# Fitting a minibinder to an Hpt domain

How do you cover an oily patch that is surrounded by charges? This site on an Hpt domain-containing protein from Lachnospiraceae sets phenylalanines and leucines among arginines, lysines and aspartates. Burying the first group is generally favorable, while taking water away from the second carries a cost.

Target sequence: MTLQELYEKLGGNYEGILERFGKEERIQRFVLLFLKDDSYDLFLGEFEKQNISEAFRAIHTLKGVCMNLGFEALFAPVNEITEALRREDLQKGEEWKESLVSEYKRHIELIRKYERECHGC

Starting minibinder, 94 residues: MLRERLVEALKELAERHNLTLTASEDGDEFTLEKQDNHYQIEIIVSFSNSESDALIFVSTSKKSRFFTYSGDDDEGDEEEVDRIVKEIEEIVEQ

Predicted structure:
């Protein structure tokens, strides 16, 4: 599977982020490093404690990562939760949580499949 | 301007913590790193080609985390640059 094929399966914006960073190898490295990022786990933990300030900071970081990596499908629930927590609207954030969990899991599974199939990564 | 501020702050961080700083030929990517017997620190910074946006990955033996900065989205807030650098240093210090 190529990096472009991965982005097609993710529902991401490959051409946009290639234009933004200029080099596919930089994109590939950060896509693989996404598997090691802790902002998602931090968000879930802080959100369940109702610690709005830390939950917001974590989901806002994840929003920035999605924007920089062109993960448009994951960006959608991430952005909705970011804006909900900006308003301190925990109920609205909760409405989007399952969407976030589903899309995040799908992204991780596809990226791990890509990593296994990519020799020289 | 914000790219320069972030780069200068990262250079100072590298000096404070004895990290080796390497820049790419095009100047758009930086790596700060240190590896001792049982401990490692790696910070990878990638700037967009034409913008002050930054994607930063910090990895130590204990923790890995992204940081992001967007001149367009976050308005180039000096407080956000300072907050990012402080959080990076906290991770570096464990």
């Amino acid at each position: 599977m190529t990096l472009q094929e991965l982005y097609e399966k993710l529902g991401g914006n490959y051409e946009g982020i290639l234009e933004r960073f200029g080099k596919e190898e930089r994109i590939q490295r950060f896509v693989l490093l996404f598997l090691k990022d802790d902002s998602y786990d931090l968000f879930l933990g802080e959100f369940e404690k109702q610690n709005i300030s830390e939950a917001f900071r974590a989901i806002h970081t994840l929003k920035g990562v999605c924007m920089n990596l062109g993960f448009e499908a994951l960006f959608a629930p991430v952005n909705e939760i970011t804006e909900a927590l900006r308003r301190e609207d925990l109920q609205k954030g909760e409405e989007w949580k399952e969407s976030l969990v589903s899309e995040y899991k799908r992204h991780i599974e596809l990226i791990r499949k890509y990593e296994r199939e990519c020799h020289g990564c | 301007m914000l790219r320069e501020r972030l780069v200068e702050a990262l250079k100072e961080l590298a000096e404070r913590h004895n990290l080796t700083l390497t820049a790419s030929e095009d100047g758009d990517e930086f790596t700060l790193e240190k590896q001792d017997n049982h401990y490692q620190i790696e910070i990878i910074v990638s700037f967009s080609n034409s913008e002050s946006d930054a994607l930063i990955f910090v990895s130590t033996s204990k923790k890995s985390r992204f940081f992001t900065y967007s001149g367009d989205d976050d308005e180039g807030d000096e407080e956000e640059v300072d907050r990012i650098v402080k959080e990076i240093e906290e991770i570096v210090e464990q």

All structures and effects on binding described here come from computation, not experiment. Each step applies its replacements together to the best design so far, the incumbent. Target residues are always marked as such, and the rest belong to the binder.

## Step 1: D28Q/E29D/F66Y

Loop residue Asp28 grazes target Arg26, Glu29 on strand 2 pairs with target Arg26 and Arg29, and Phe66 on strand 5 rests against target Phe30, Leu33, Phe34 and Val65. What does D28Q/E29D/F66Y do to the interaction?

Prediction: It loosens, so the starting design stays. Tyr66 keeps the packing and hydrogen-bonds to the backbone of target Phe30, but the shorter Asp29 loses target Arg29, and Ser24 and Asp26 release target Arg26. Those polar losses may be responsible.

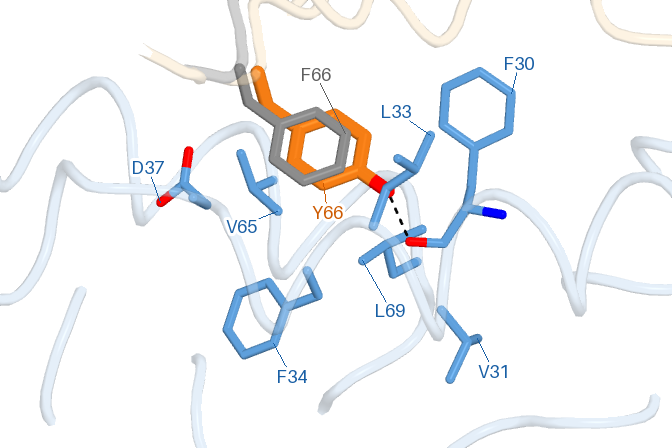
F66Y beside target Phe30, Leu33 and Phe34, with the old side chain gray, the new one orange and target residues blue. Throughout, dashed lines are the polar contacts of just the one model drawn; some don't hold up in repeat predictions, and the text doesn't count them.

## Step 2: F47Y/S48A

Phe47 on strand 3 brushes target Phe21, while Ser48 in the following loop leans on target Arg20. After F47Y/S48A, how well does the design bind?

Prediction: Probably less well. Both new residues make only glancing contact, and the links from Ser24 and Asp26 to target Arg26 disappear, suggesting that this edge is poorly seated.

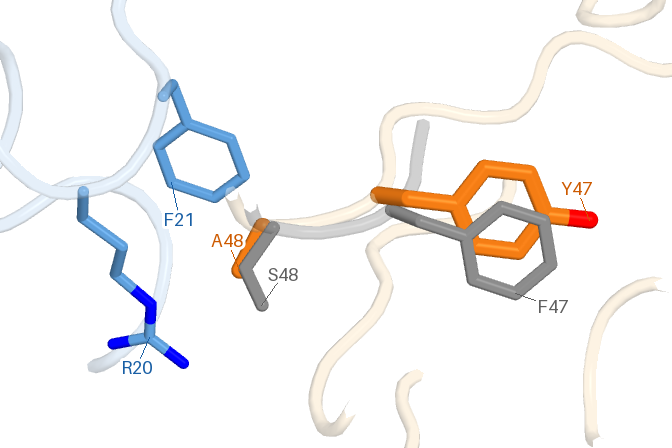
F47Y/S48A near target Arg20 and Phe21.

## Step 3: S46D/L55R/R83H

Ser46 on strand 3 and Leu55 on strand 4 both touch target Phe30, while Arg83 on helix 2 sits near the like-charged target Arg57. Which way does binding move with S46D/L55R/R83H?

Prediction: Sharply downward. His83 makes no lasting contact, and Arg55 hydrogen-bonds to target Asn68. However, Asp46 and Arg55 both place charge against target Phe30, probably at a high cost in lost hydration.

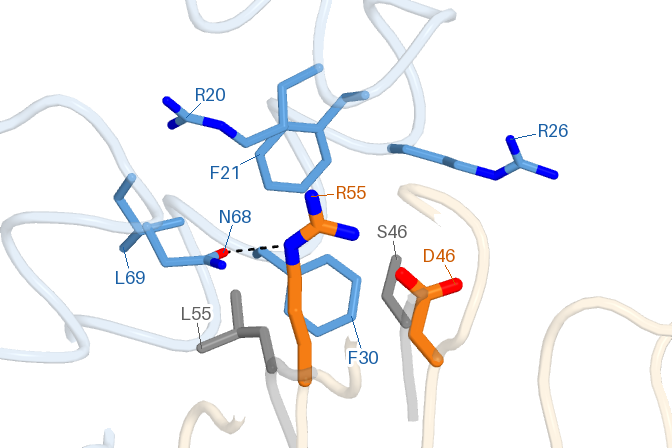
S46D/L55R with target Phe21, Phe30 and Asn68.

## Step 4: D74I/E80R

Loop residue Asp74 skims target His60, and Glu80 on helix 2 has no regular target partner. What does D74I/E80R do to affinity?

Prediction: It lowers it. Neither new residue engages the target, so local contacts offer little explanation. The effect may be indirect, since Glu87 loses its salt bridge to target Arg57.

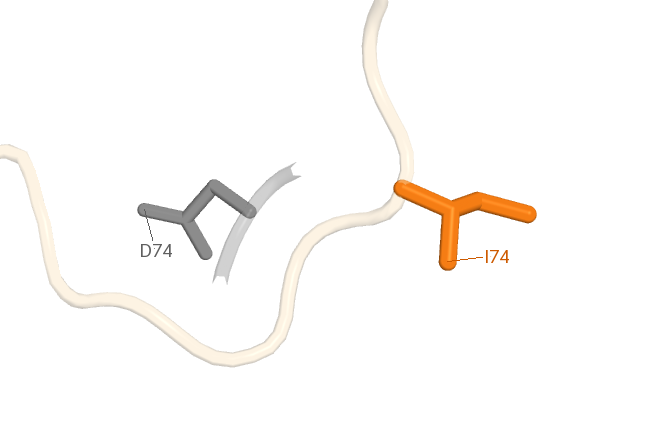
D74I, with the old binder overlaid on the new pose and no target residue close enough to draw.

## Step 5: F66K/R83Y/E87K

Phe66 covers the target's hydrophobic patch, while Arg83 and Glu87 on helix 2 face target Arg57. Does binding drop after F66K/R83Y/E87K?

Prediction: Yes, steeply. The binder shifts, and Lys66 leaves the patch to pair with target Asp38. Neither Tyr83 nor Lys87 engages target Arg57. The new salt bridge seems a poor trade for the nonpolar packing.

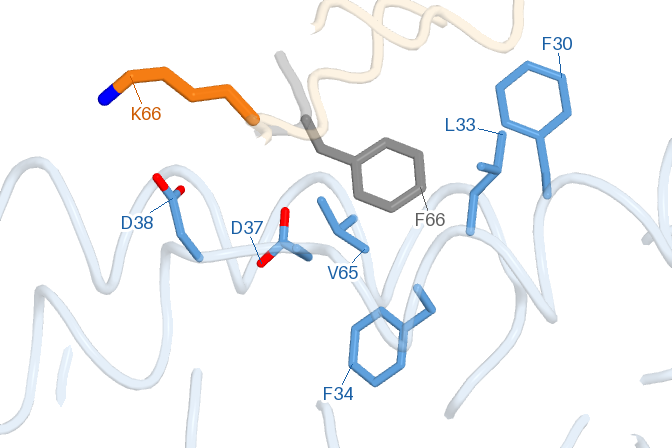
F66K among target Phe30, Phe34 and Asp38.

## Step 6: S46D/F57M

Ser46 lies against target Phe21 and Phe30, and Phe57 on strand 4 against target Leu33 and Lys36. What happens to the interaction with S46D/F57M?

Prediction: It loosens greatly. No reliable arrangement of the complex emerges, so new contacts are unknown. Asp46 also features in step 3, which raises suspicion of a charge beside these aromatic rings.

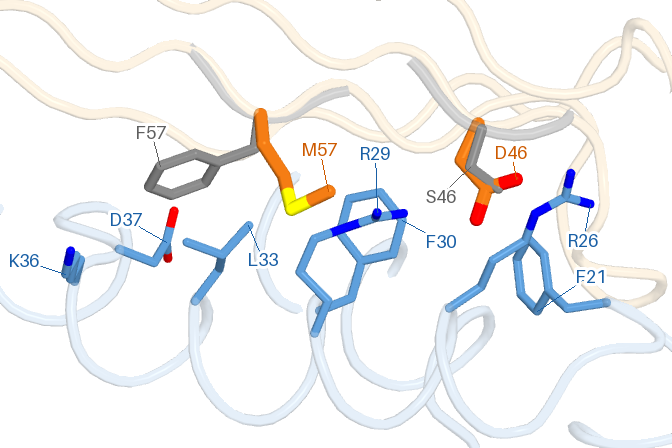
S46D/F57M overlaid on the incumbent's pose, near target Phe21, Phe30 and Leu33.

## Step 7: I44T/L55F/R65L

Ile44 on strand 3 touches target Arg29 and Phe30, Leu55 shares that ring, and Arg65 on strand 5 pairs with target Asp38. How well does the design bind after I44T/L55F/R65L?

Prediction: Probably far less well. Phe55 extends to target Ile17 and Phe21, but Thr44 loses contact, and Leu65 touches target Asp38 without a salt bridge. These losses plausibly outweigh the added packing.

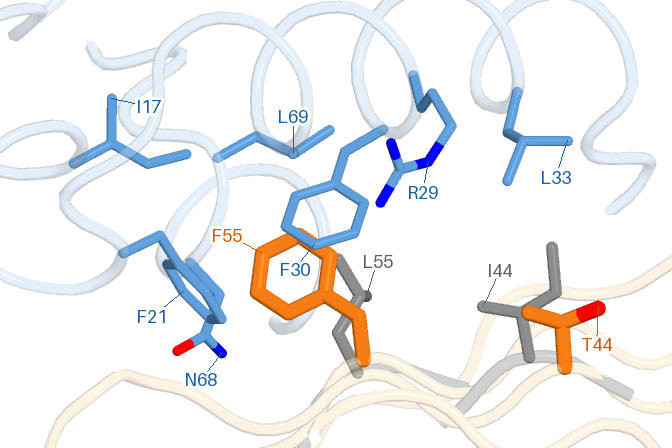
I44T/L55F with target Ile17, Phe21 and Phe30.

## Step 8: F66L/F67L

Phe66 occupies the hydrophobic patch, with its backbone hydrogen-bonded to target Asp37. Its neighbor Phe67 has no lasting target contact. In which direction does F66L/F67L move binding?

Prediction: Upward, making this the incumbent. Leu66 keeps the same partners, Leu67 grazes target Thr61, and loop residues Ser48 and Asn49 settle against target Phe21. Smaller side chains may let the sheet sit better, though neither replacement can be credited alone.

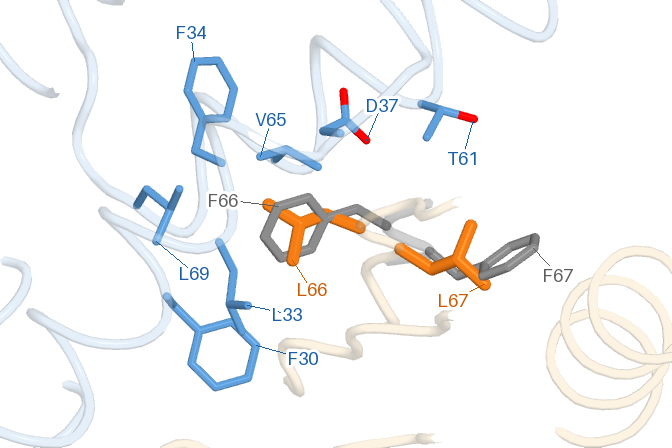
F66L/F67L beside target Phe30, Phe34 and Thr61.

## Step 9: S64A/T68S

On strand 5, Ser64 touches target Lys36 and shares a backbone hydrogen bond with target Asp38. Thr68 meets target Gly64, Val65 and Asn68. How does S64A/T68S affect affinity?

Prediction: It holds steady, and the incumbent stays. Ala64 preserves both contacts, which apparently need no hydroxyl. Ser68 gains hydrogen bonds to target Gly64 and Asn68 but loses target Val65, perhaps an even exchange.

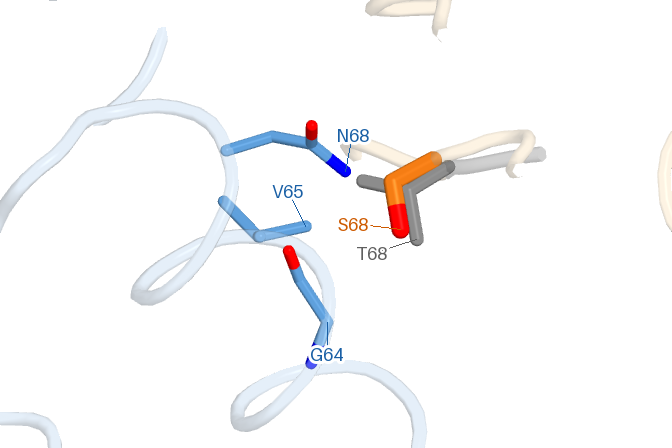
T68S with target Gly64, Val65 and Asn68.

## Step 10: D53A/S64A/E87Q

Asp53 on strand 4 pairs with target Arg20, Ser64 adjoins target Lys36, and Glu87 currently lacks a target partner. Does D53A/S64A/E87Q reduce binding?

Prediction: No, it stays level, and the replacements are not kept. Ala53 gives up the salt bridge, Ala64 retains its contacts, and Gln87 hydrogen-bonds to target Thr61. The bridge may be dispensable, or its loss offset.

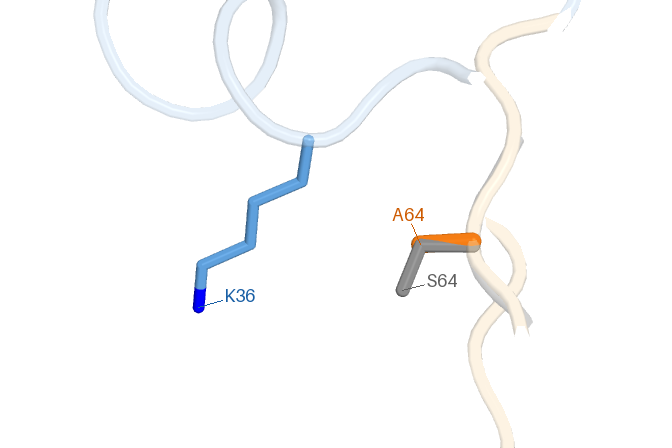
S64A next to target Lys36.

## Step 11: F47K/R65V

Phe47 lightly touches target Phe21 and Arg26, while Arg65 pairs with target Asp38. What does F47K/R65V do to the interaction?

Prediction: It weakens severely, leaving no trustworthy model of the complex. Valine cannot form the salt bridge, and Lys47 might repel target Arg26, but both explanations are conjecture.

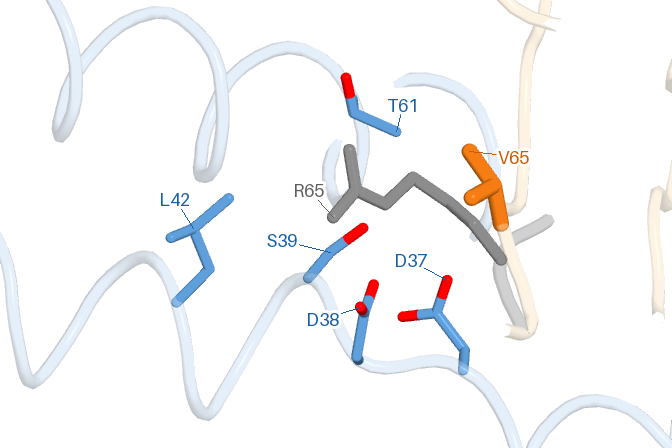
R65V overlaid on the incumbent's pose, near target Asp37, Asp38 and Ser39.

## Step 12: L55E/T68V

Leu55 nestles among target Phe21, Phe30, Asn68 and Leu69, and Thr68 touches target Gly64, Val65 and Asn68. After L55E/T68V, how strong is binding?

Prediction: Probably much weaker. Glu55 hydrogen-bonds to target Asn68 but loses target Leu69, while Val68 retains only target Asn68. Together with step 3, this suggests that position 55 is too oily a setting for either charge.

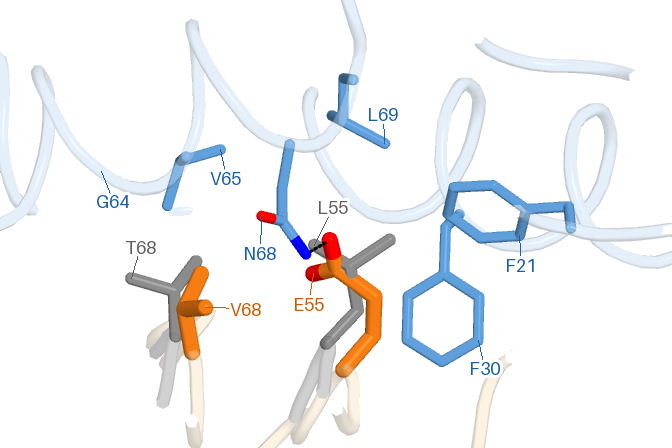
L55E/T68V among target Phe21, Phe30 and Asn68.

## Step 13: E29K/F47N

Glu29 forms salt bridges with target Arg26 and Arg29, and Phe47 skims target Phe21 and Arg26. Where does E29K/F47N take binding?

Prediction: Far downward. The binder's placement is too uncertain to read contacts from. Reversing a charge that faces arginines probably turns attraction into repulsion, and losing Phe47 may contribute.

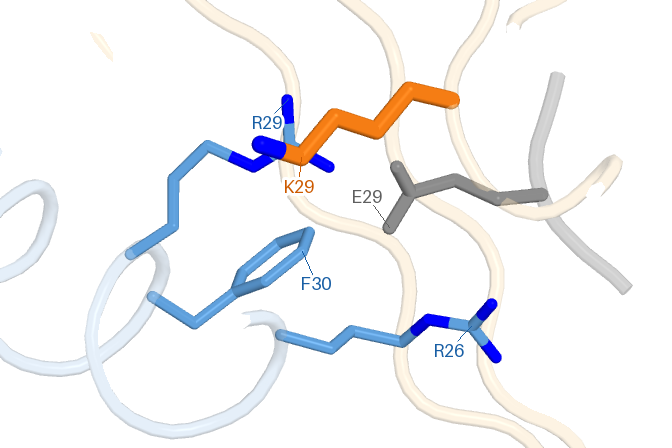
E29K overlaid on the incumbent's pose, beside target Arg26 and Arg29.

## Step 14: F47V/S48E/L67I

Ser48 rests on target Phe21, which Phe47 only brushes, and Leu67 grazes target Thr61. What becomes of affinity with F47V/S48E/L67I?

Prediction: It falls sharply, with no dependable structure to explain why. Every variant lacking Phe47 has fared poorly despite its marginal contacts, so this ring may support the binder's own fold.

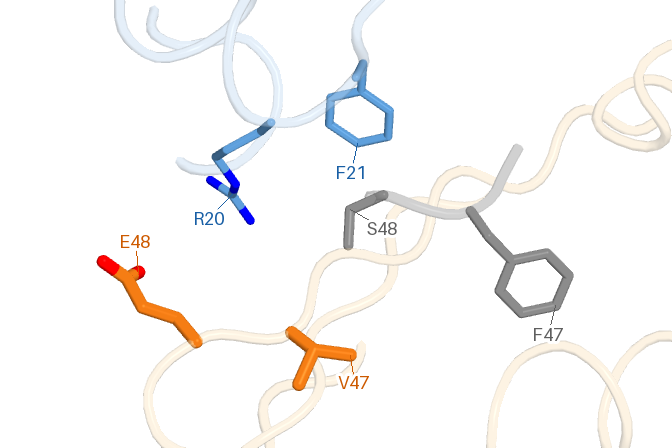
F47V/S48E overlaid on the incumbent's pose, near target Arg20 and Phe21.

## Step 15: L55P/K63Y

Leu55 contacts target Phe21, Phe30, Asn68 and Leu69, while Lys63 on strand 5 just reaches target Asp38. Does binding decline with L55P/K63Y?

Prediction: Yes, greatly. Tyr63 remains peripheral, Pro55 loses target Leu69, and Thr68 slips off target Val65. Proline lacks the backbone NH used in sheet pairing, so it probably distorts strand 4.

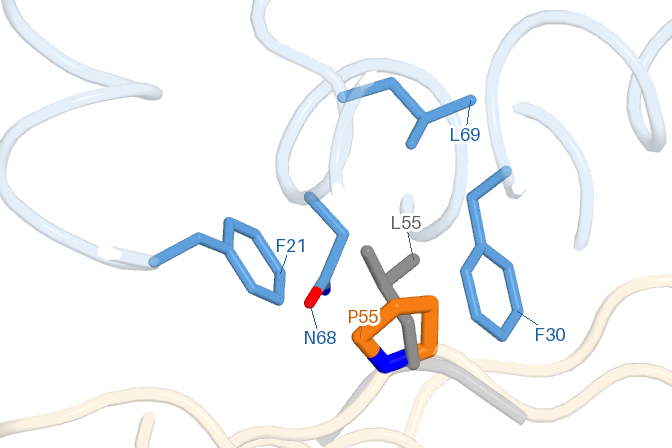
L55P with target Phe21, Phe30 and Leu69.

## Step 16: D28V/F57Y

Asp28 sits at the fringe of target Arg26, and Phe57 lies across target Leu33 and Lys36. How does the interaction respond to D28V/F57Y?

Prediction: Nothing notable happens, and the incumbent remains. Val28 rests against target Arg26, while Tyr57 keeps both partners, suggesting that there is room for a hydroxyl on this ring.

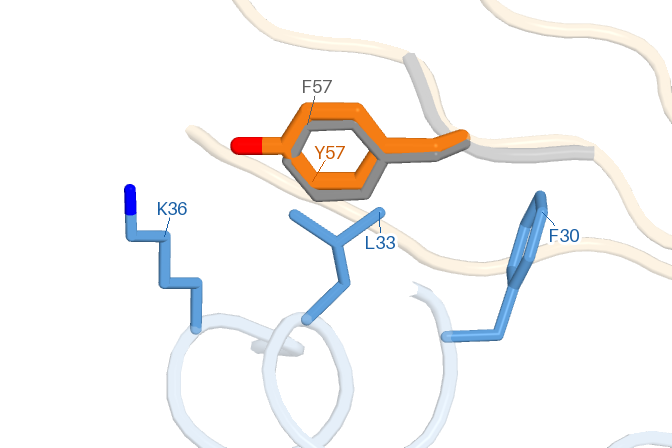
F57Y beside target Phe30, Leu33 and Lys36.

## Step 17: F57M/R65E/L66Q

Phe57 touches target Leu33 and Lys36, Arg65 pairs with target Asp38, and Leu66 fills the hydrophobic patch. How well does the design bind after F57M/R65E/L66Q?

Prediction: Probably far more weakly. Met57 trades target Lys36 for target Phe30, Glu65 loses the salt bridge, and Gln66 abandons most of the patch. Lost packing and an acid near the target's aspartates probably both hurt.

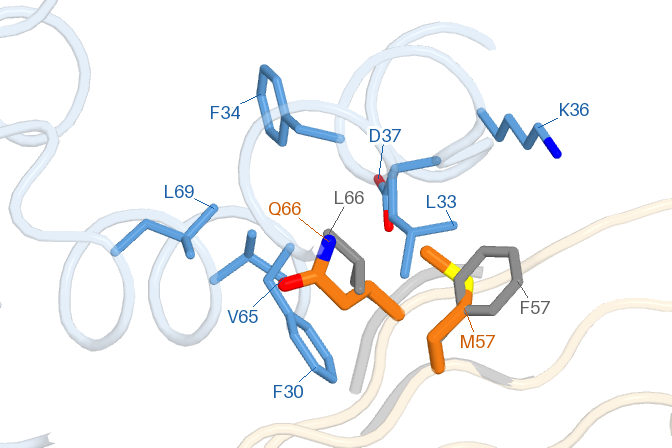
F57M/L66Q among target Phe30, Leu33 and Phe34.

## Step 18: S48N/K63F/L66R

Ser48 meets target Phe21, Lys63 skims target Asp38, and Leu66 covers target Phe30, Leu33 and Phe34. Which way does S48N/K63F/L66R move binding?

Prediction: Downward. The binder repositions, Asn48 hydrogen-bonds to target Asn68, and Phe63 makes no lasting contact. Arg66 leaves the patch for target Asp38, echoing step 5, and approaches the like-charged target Arg57. Vacating the patch is the likely cost.

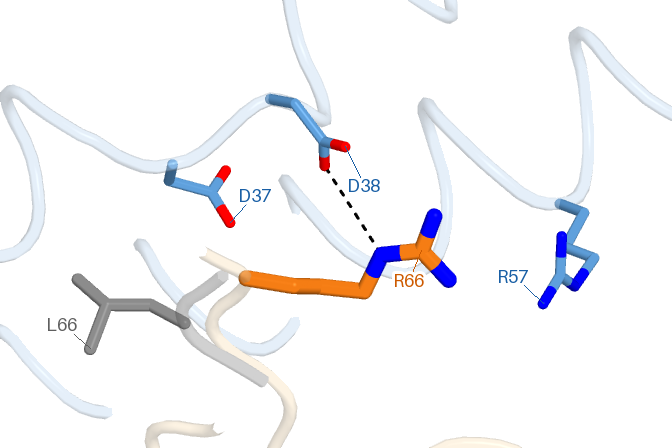
L66R near target Asp37, Asp38 and Arg57, with the old binder overlaid on the new pose.

## Step 19: N49K/T68S/S70N

Asn49 hydrogen-bonds to the backbone of target Glu19 and Arg20, Thr68 touches target Gly64, Val65 and Asn68, and Ser70 on strand 5 has no target partner. What does N49K/T68S/S70N do to affinity?

Prediction: It raises it, giving a new incumbent. Lys49 still bonds to both target residues, and Ser68 hydrogen-bonds to the backbone of target Gly64 and Val65. Asn70 and the backbones of Ala54 and Tyr69 all bond to target Asn68, while Glu87 regains target Arg57. This wider polar network may explain the gain, though step 9 suggests that T68S is insufficient by itself.

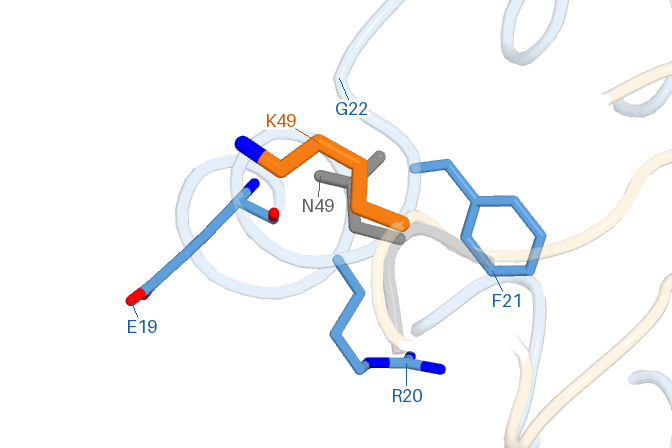
N49K beside target Glu19, Arg20 and Gly22.

## What this target wants

The best design comes from step 19 and carries N49K/F66L/F67L/T68S/S70N. It is predicted to bind far better than the starting design, with a confidently modelled interface.

Final sequence: MLRERLVEALKELAERHNLTLTASEDGDEFTLEKQDNHYQIEIIVSFSKSESDALIFVSTSKKSRLLSYNGDDDEGDEEEVDRIVKEIEEIVEQ

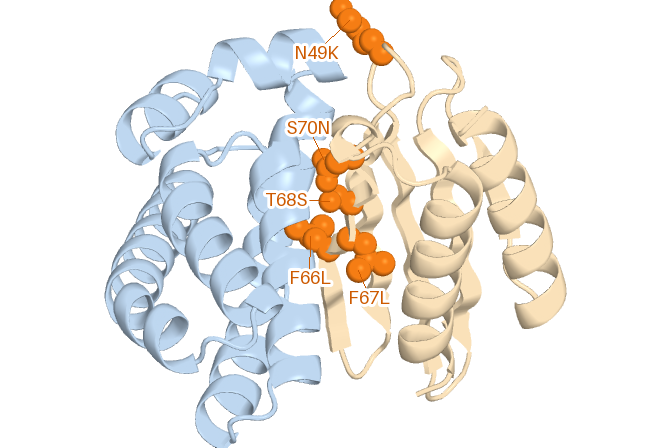
The final complex, with the target pale blue, the binder pale orange and side chains that differ from the start as orange spheres.

Because replacements always come in groups, preferences at single positions are inferences. At the center, the predictions favor nonpolar side chains over target Phe30 and its neighbors: Ile44, Leu55, Leu66 and an aromatic ring at 57. Small, neutral Ser46 and Ser48 sit alongside.

Around that center, they favor complementary charges, especially Glu29 facing target Arg26 and Arg29, and Arg65 facing target Asp38. Lys49, Ser68 and Asn70 complete the rim with hydrogen bonds to the target's backbone and to target Asn68.

The predictions argue against charge at 46, 55 or 66, proline at 55, replacing Phe47, and giving up the salt bridges at 29 or 65. In these models, a new polar contact does not make up for disrupting the hydrophobic center.